The surface this nanobody covers is a mostly helical patch of large ribosomal subunit protein uL29, from an Elusimicrobiota bacterium, where aromatic side chains lie among charged ones. Every structure and change in binding here comes from a computer model's assessment of predicted interfaces, not from measurement.

The target: MAKKKQDDIRWHELTADELRAKLNGGREKLFDLKFKNTTAPLKNPREIRAVRKDIARALTILRQKGVSA

The starting nanobody: QVQLQESGGGSVQAGGSLTLSCAASGYTESIYAMGWFRQAPGKENEGVAAITLENGFITYADSVKGRFTISRDNAKDTVYLRMNSLKPEDTAIYYCASYVYDDNDEPSPDYWGQGTQVTVSS

Backbone model:
């Protein structure tokens, strides 16, 4: 039995407004993670990297659609 | 260059309230978030509360949720920390801190105030 939770997001099918919501949510999550990990090195770098990848993906698709974030 | 000035610290009895203020000056256009950290004797610095300035996203340490409230006044580049139901465990030096726009991965704030003492007596 396979779980496909990562496949639930079809980034290229999202509207510009949905992409902006994903971007905003990602930035808030990234800030929350950084705030709660004030000492270096980062305590959960894998989660932070995953959120940053989602932010980058949203920005790339918004630029491909010719809109600002 | 960003400068942060805290005020409002002092001594109160357990159950009391204080409000801290932090005014930012200098190149404040670069600030995207401000917050409060505290350091008790013999302990590491810990985040208490923070707010992002554009969208108003707020986060708190679990130990202060429901007792502390962060807010801001955009006209003065000022954030406040209202502290209610204070406990002796809240005794610490409280630091205002700011995060500026950059692309590094450092979790630490970019600018810090000099700190204000809060002392809660039982």
């Amino acid at each position: 039995m396979a779980k496909k939770k990562q496949d639930d997001i079809r980034w290229h099918e999202l509207t510009a407004d949905e992409l902006r919501a994903k971007l905003n949510g990602g930035r808030e999550k990234l800030f929350d993670l950084k705030f709660k990990n004030t000492t270096a090195p980062l305590k959960n770098p894998r989660e932070i990297r995953a959120v940053r990848k989602d932010i980058a993906r949203a920005l790339t698709i918004l630029r491909q659609k010719g809109v600002s974030a | 260059q960003v400068q942060l000035q805290e005020s409002g610290g002092g001594s109160v009895q357990a159950g009391g309230s204080l409000t801290l203020s932090c005014a930012a000056s200098g190149y404040t256009e670069s600030i995207y978030a401000m917050g409060w950290f505290r350091q008790a004797p013999g302990k590491e610095n810990e985040g208490v509360a923070a707010i992002t300035l554009e969208n108003g996203f707020i986060t708190y340490a679990d130990s202060v949720k429901g007792r502390f409230t962060i807010s801001r006044d955009n006209a003065k580049d000022t954030v406040y920390l209202r502290m209610n139901s204070l406990k002796p465990e809240d005794t610490a030096i409280y630091y205002c801190a700011s995060y500026v726009y950059d692309d590094n991965d450092e979790p630490s704030p970019d600018y810090w105030g000099q700190g204000t003492q809060v002392t809660v007596s039982s």

Numbering runs sequentially along each chain, not by an antibody scheme. At the start, the binder surrounds target F31 with residues from all three CDR loops and also covers target F35. Each mutant is made from the best design so far, the incumbent, and compared with it.

What happens with F to L at position 57 and P to L at position 107? In CDR2, F57 lies against target E28, F31 and D32, while P107 in CDR3 touches target K34. The mutant is predicted to bind more weakly. It has no reliable pose, so the loss cannot be traced to either leucine.

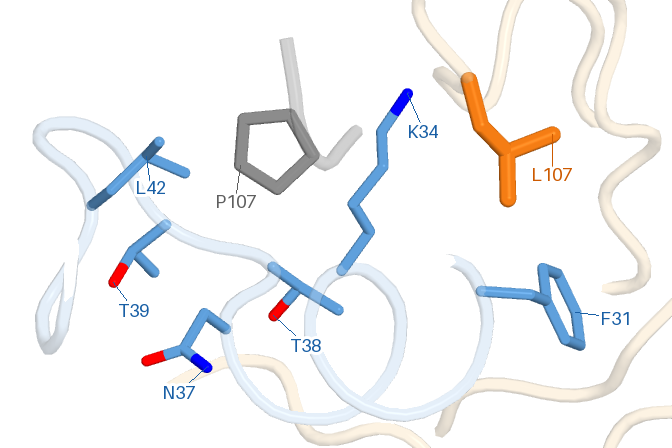
P to L at 107, overlaid on the earlier pose near target F31, K34 and T38, with the old side chain gray, the new one orange and target residues blue. The close-ups each come from a single predicted structure, whose polar contacts are dashed; a bond that most other predictions lack is treated as absent in the text.

How about N to R at position 55 with D to N at position 105? N55 in CDR2 hydrogen-bonds to target N24, and D105 in CDR3 forms a salt bridge with target R52. The result is a predicted gain, and this mutant becomes the incumbent. R55 rests against target N24 and pairs with the acidic E28, while N105 makes no lasting contact. The new salt bridge plausibly outweighs the lost one, though neither mutation is tested alone.

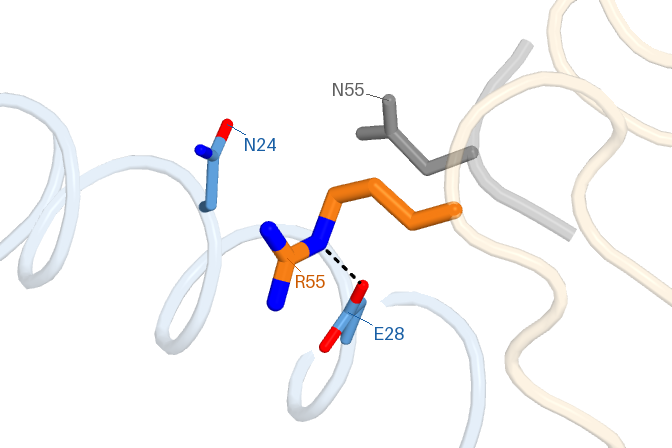
N to R at 55, with target N24 and E28.

What of A to Y at position 50 and Y to H at position 99? A50 in CDR2 sits against target F31 and F35, and Y99 in CDR3 against F31. The pair is computed to be highly unfavorable. No dependable pose emerges; tyrosine may overfill a space that suits alanine, and histidine offers less nonpolar surface.

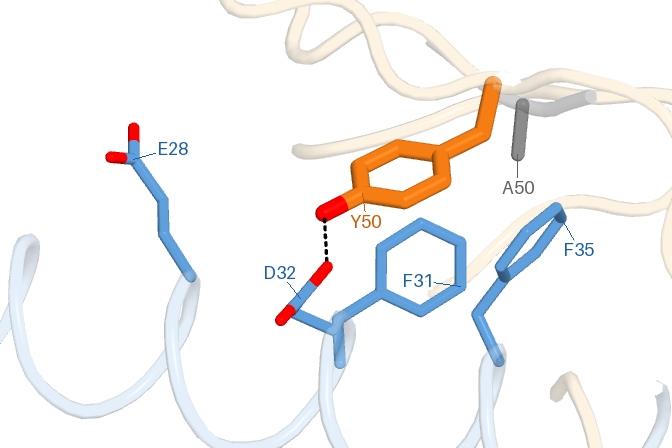
A to Y at 50, with target E28, F31, D32 and F35.

Does it matter if CDR3 takes Y to I at position 101 and N to S at position 105? Neither old residue touches the target consistently. Predicted binding is essentially unchanged, and the incumbent stays. I101 only grazes target R27 and S105 only grazes target R52, so little seems to be added or lost.

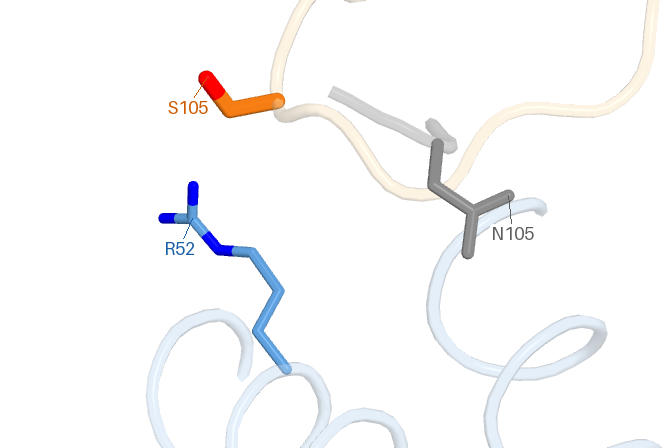
N to S at 105 near target R52, with the old binder overlaid on the new pose.

What follows from Y to W at position 32, in CDR1, and Y to W at position 99? Both tyrosines lean on target F31. This mutant is predicted to bind more tightly and takes over as incumbent. Both tryptophans keep F31, with W32 extending to target R27 and W99 to target F35. Binder D103 also gains a salt bridge to R27. The broader rings probably cover more of this exposed surface, but the credit is shared.

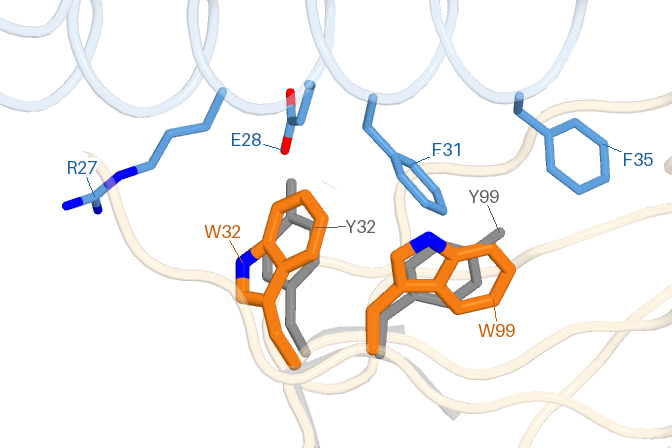
Y to W at 32 and 99, with target R27, E28, F31 and F35.

How does the design respond to R to L at position 55 and P to T at position 107? R55 touches target N24 and pairs with E28; P107 now lies against target L30 and F31. A large predicted loss follows. L55 keeps only N24, and T107 touches target K34 instead. Binder W32 and Y101 lose target R27, and A33 loses F31. Leucine cannot form a salt bridge, and losing proline may loosen CDR3.

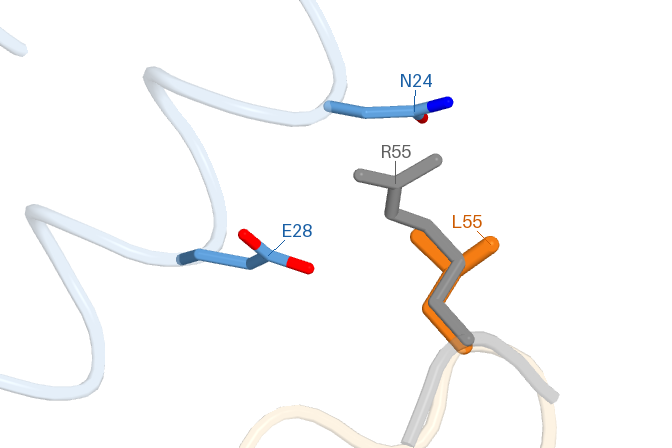
R to L at 55, with target N24 and E28.

What about W to H at position 99 with P to D at position 107? W99 spans target F31 and F35, and P107 meets target L30 and F31. The mutant is predicted to bind far more weakly. H99 merely brushes F31, D107 hardly reaches target K34 and R52, and binder W32, Y101 and D103 all let go of target R27. More polar residues seem poorly matched to this hydrophobic patch.

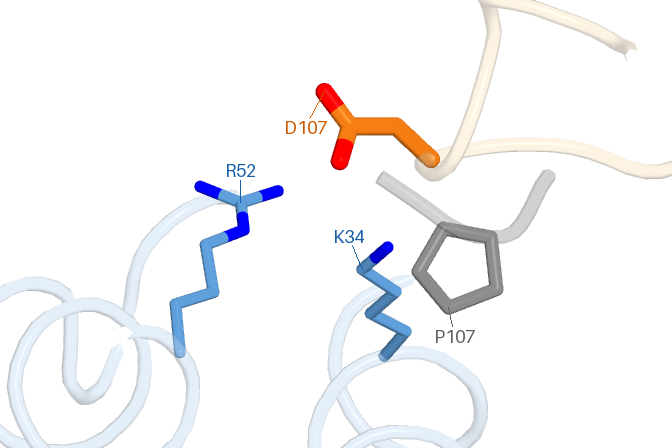
P to D at 107 near target K34 and R52, with the old binder overlaid on the new pose.

What comes of W to L at position 32 and E to D at position 106? W32 covers target R27 and F31, and E106 in CDR3 forms a salt bridge with target R52. The change is computed to be unfavorable. Neither replacement holds a contact, binder Y101 and D103 lose R27, and P107 trades target L30 for K34. Both smaller side chains probably fall short, even though aspartate keeps the charge.

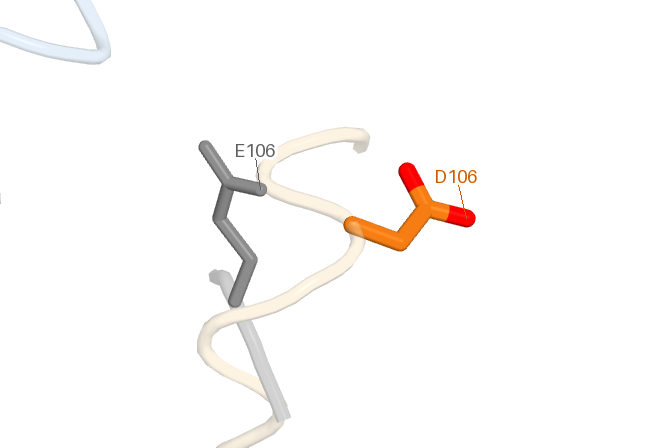
E to D at 106, with the old binder overlaid on the new pose and no target residue close enough to draw.

Suppose CDR2 takes T to F at position 52 and F to S at position 57: what then? T52 touches target F31, and F57 lies across target E28, F31 and D32. The predicted loss is large. The model cannot place this mutant with confidence, but a ring at 52 evidently does not stand in for the one at 57.

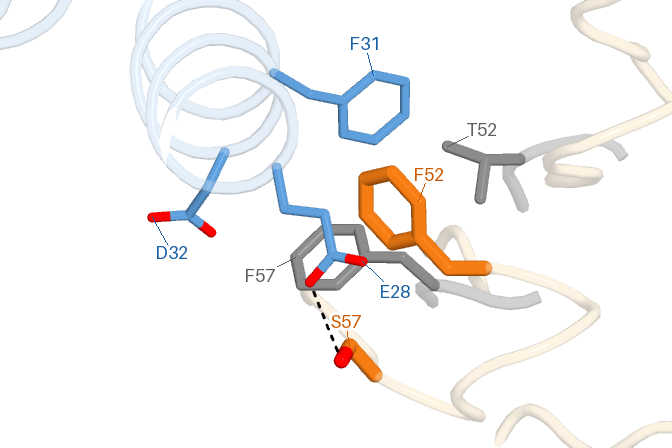
T to F at 52 and F to S at 57, with target E28, F31 and D32.

Where do W to F at position 32 and A to M at position 50 lead? W32 rests on target R27 and F31, and A50 on target F31 and F35. Binding is predicted to be much weaker. The pose is uncertain; methionine may crowd position 50, as suspected for tyrosine, though the smaller ring at 32 could also contribute.

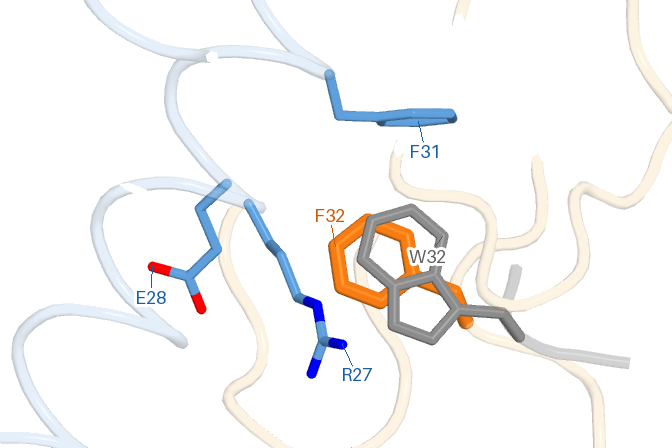
W to F at 32, with target R27, E28 and F31.

What is the effect of A to R at position 50 and T to R at position 59? A50 faces target F31 and F35, while T59 in CDR2 hydrogen-bonds to target D32 and touches F35. These mutations are computed to be strongly unfavorable. No trustworthy pose results. Although D32 offers an opposite charge, long cationic side chains may fit badly so close to the phenylalanines.

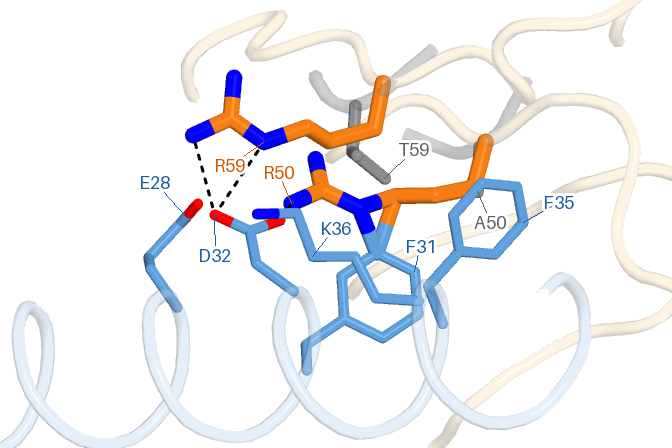
A to R at 50 and T to R at 59, with target F31, D32, F35 and K36.

How do R to T at position 55 and P to Y at position 107 fare? R55 engages target N24 and E28, and P107 target L30 and F31. They bring a large predicted loss. T55 hydrogen-bonds to E28, Y107 keeps proline's partners and adds target K34, and binder W32 loses target R27. The contacts explain the size of the loss poorly, though a neutral hydrogen bond may be a weak substitute for the salt bridge.

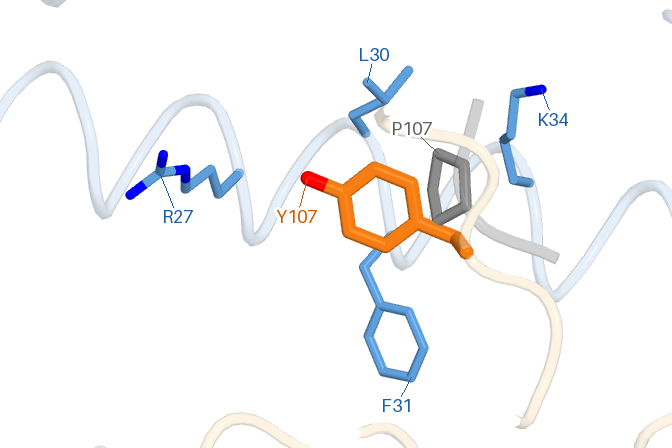
P to Y at 107, with target R27, L30, F31 and K34.

And R to K at position 55 with F to T at position 57? Both old residues touch target E28, with R55 also reaching N24 and F57 reaching F31 and D32. This mutant is predicted to bind much more weakly. Its placement is unreliable, and with the ring at 57 gone too, lysine cannot be judged separately.

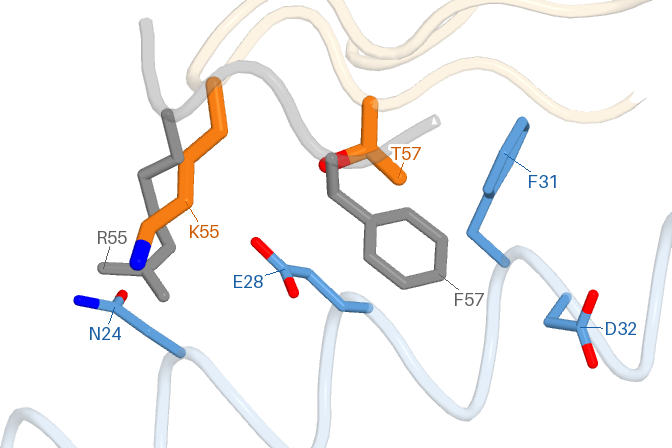
R to K at 55 and F to T at 57, with target N24, E28, F31 and D32.

What do R to H at position 55 and D to Q at position 103 do? R55 touches target N24 and pairs with E28, while D103 in CDR3 pairs with target R27 and touches target L59. The outcome is a predicted loss. H55 retains only N24, Q103 has no stable partner, and binder Y101 and P107 lose R27 and L30 respectively. Giving up both charge pairs is the likely cost.

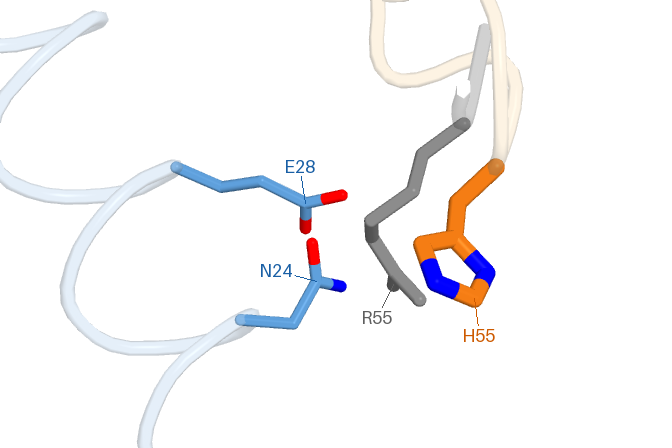
R to H at 55, with target N24 and E28.

What if CDR3 takes Y to L at position 101 and N to G at position 105? Y101 lies against target R27, and N105 has no regular contact. The mutant is predicted to bind far more tightly and becomes the incumbent. L101 keeps R27, and the G105 backbone hydrogen-bonds to it. Binder P107 moves from target L30 to R27, E106 picks up L30, and D103 gives up its salt bridge. Glycine may let the loop settle closer around R27, although leucine's share is unknown.

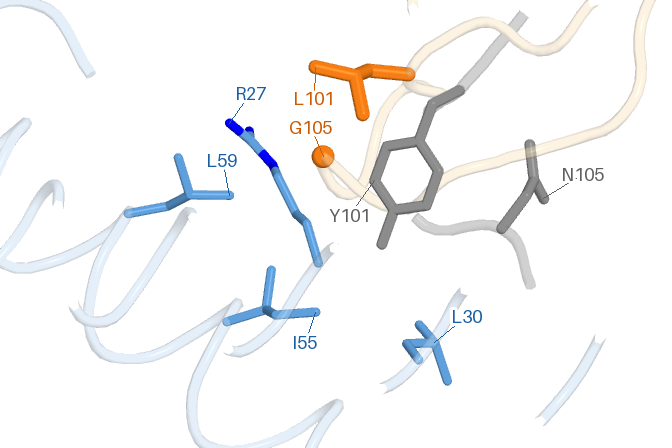
Y to L at 101 and N to G at 105, with target R27, L30, I55 and L59.

How does the interface take R to Q at position 55 and G to A at position 105? R55 meets target N24 and E28, and the G105 backbone bonds to target R27. The pair is computed to be very unfavorable. Q55 keeps only N24, and A105 just skims target L30. Binder E106 leaves L30 and R52 for a salt bridge with target K34, while P107 slips from R27 back to L30. Even a methyl group may disturb this turn, compounding the lost charge at 55.

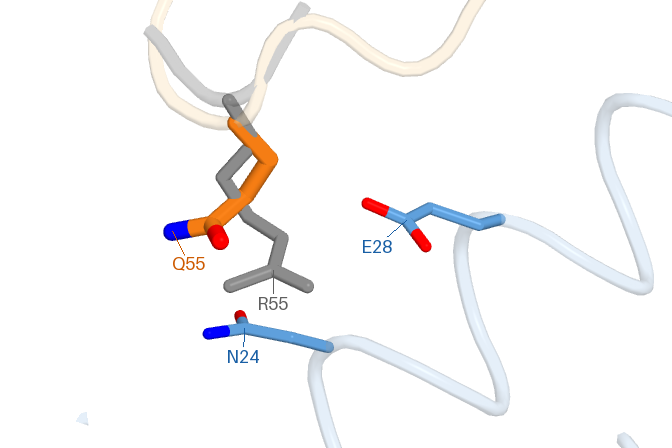
R to Q at 55, with target N24 and E28.

What results from F to G at position 57 and L to I at position 101? F57 covers target E28, F31 and D32, and L101 touches target R27. Weaker binding is predicted. I101 still meets R27, but G57 contacts nothing steadily, binder T52 loses F31, and framework residues F37 and G47 lose target T38. The missing ring is the likelier cause.

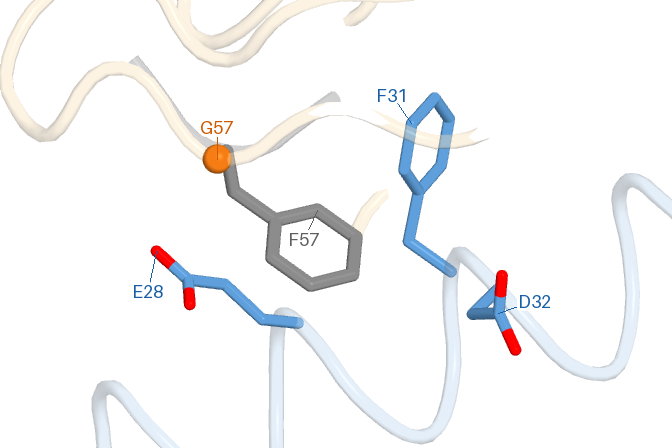
F to G at 57, with target E28, F31 and D32.

The best design overall is therefore the incumbent carrying W32, R55, W99, L101 and G105. It is predicted to bind far more tightly than the start, with a confidently modelled interface.

Its sequence: QVQLQESGGGSVQAGGSLTLSCAASGYTESIWAMGWFRQAPGKENEGVAAITLERGFITYADSVKGRFTISRDNAKDTVYLRMNSLKPEDTAIYYCASWVLDDNGEPSPDYWGQGTQVTVSS

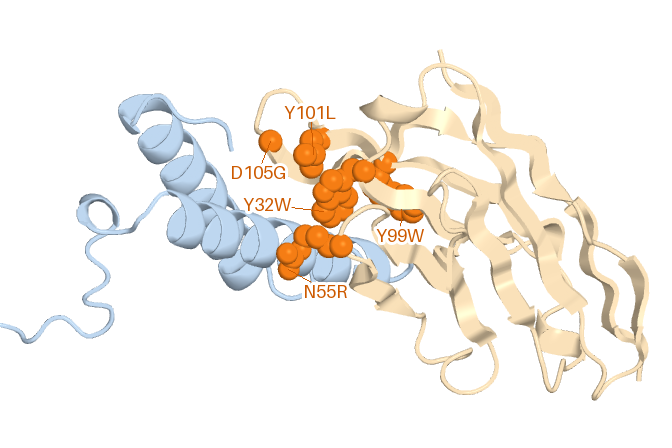
The final complex, with the target pale blue, the binder pale orange and side chains that differ from the start as orange spheres.

The predictions favor a binder that encloses target F31 and F35, using broad rings at binder positions 32, 57 and 99, small residues at 33, 50 and 52, and proline at 107. Around that core, they favor R55 against target E28, T59 hydrogen-bonding to target D32, and E106 reaching target R52. Target R27 appears best served by W32, L101 and P107 alongside a backbone hydrogen bond from G105.

They count against bulk at binder position 50, smaller side chains at 32, 57 or 99, neutral residues at 55, and replacing P107 or G105. Because the mutations come in pairs, these preferences are inferences from recurring patterns and modelled contacts, not the isolated effects of single residues.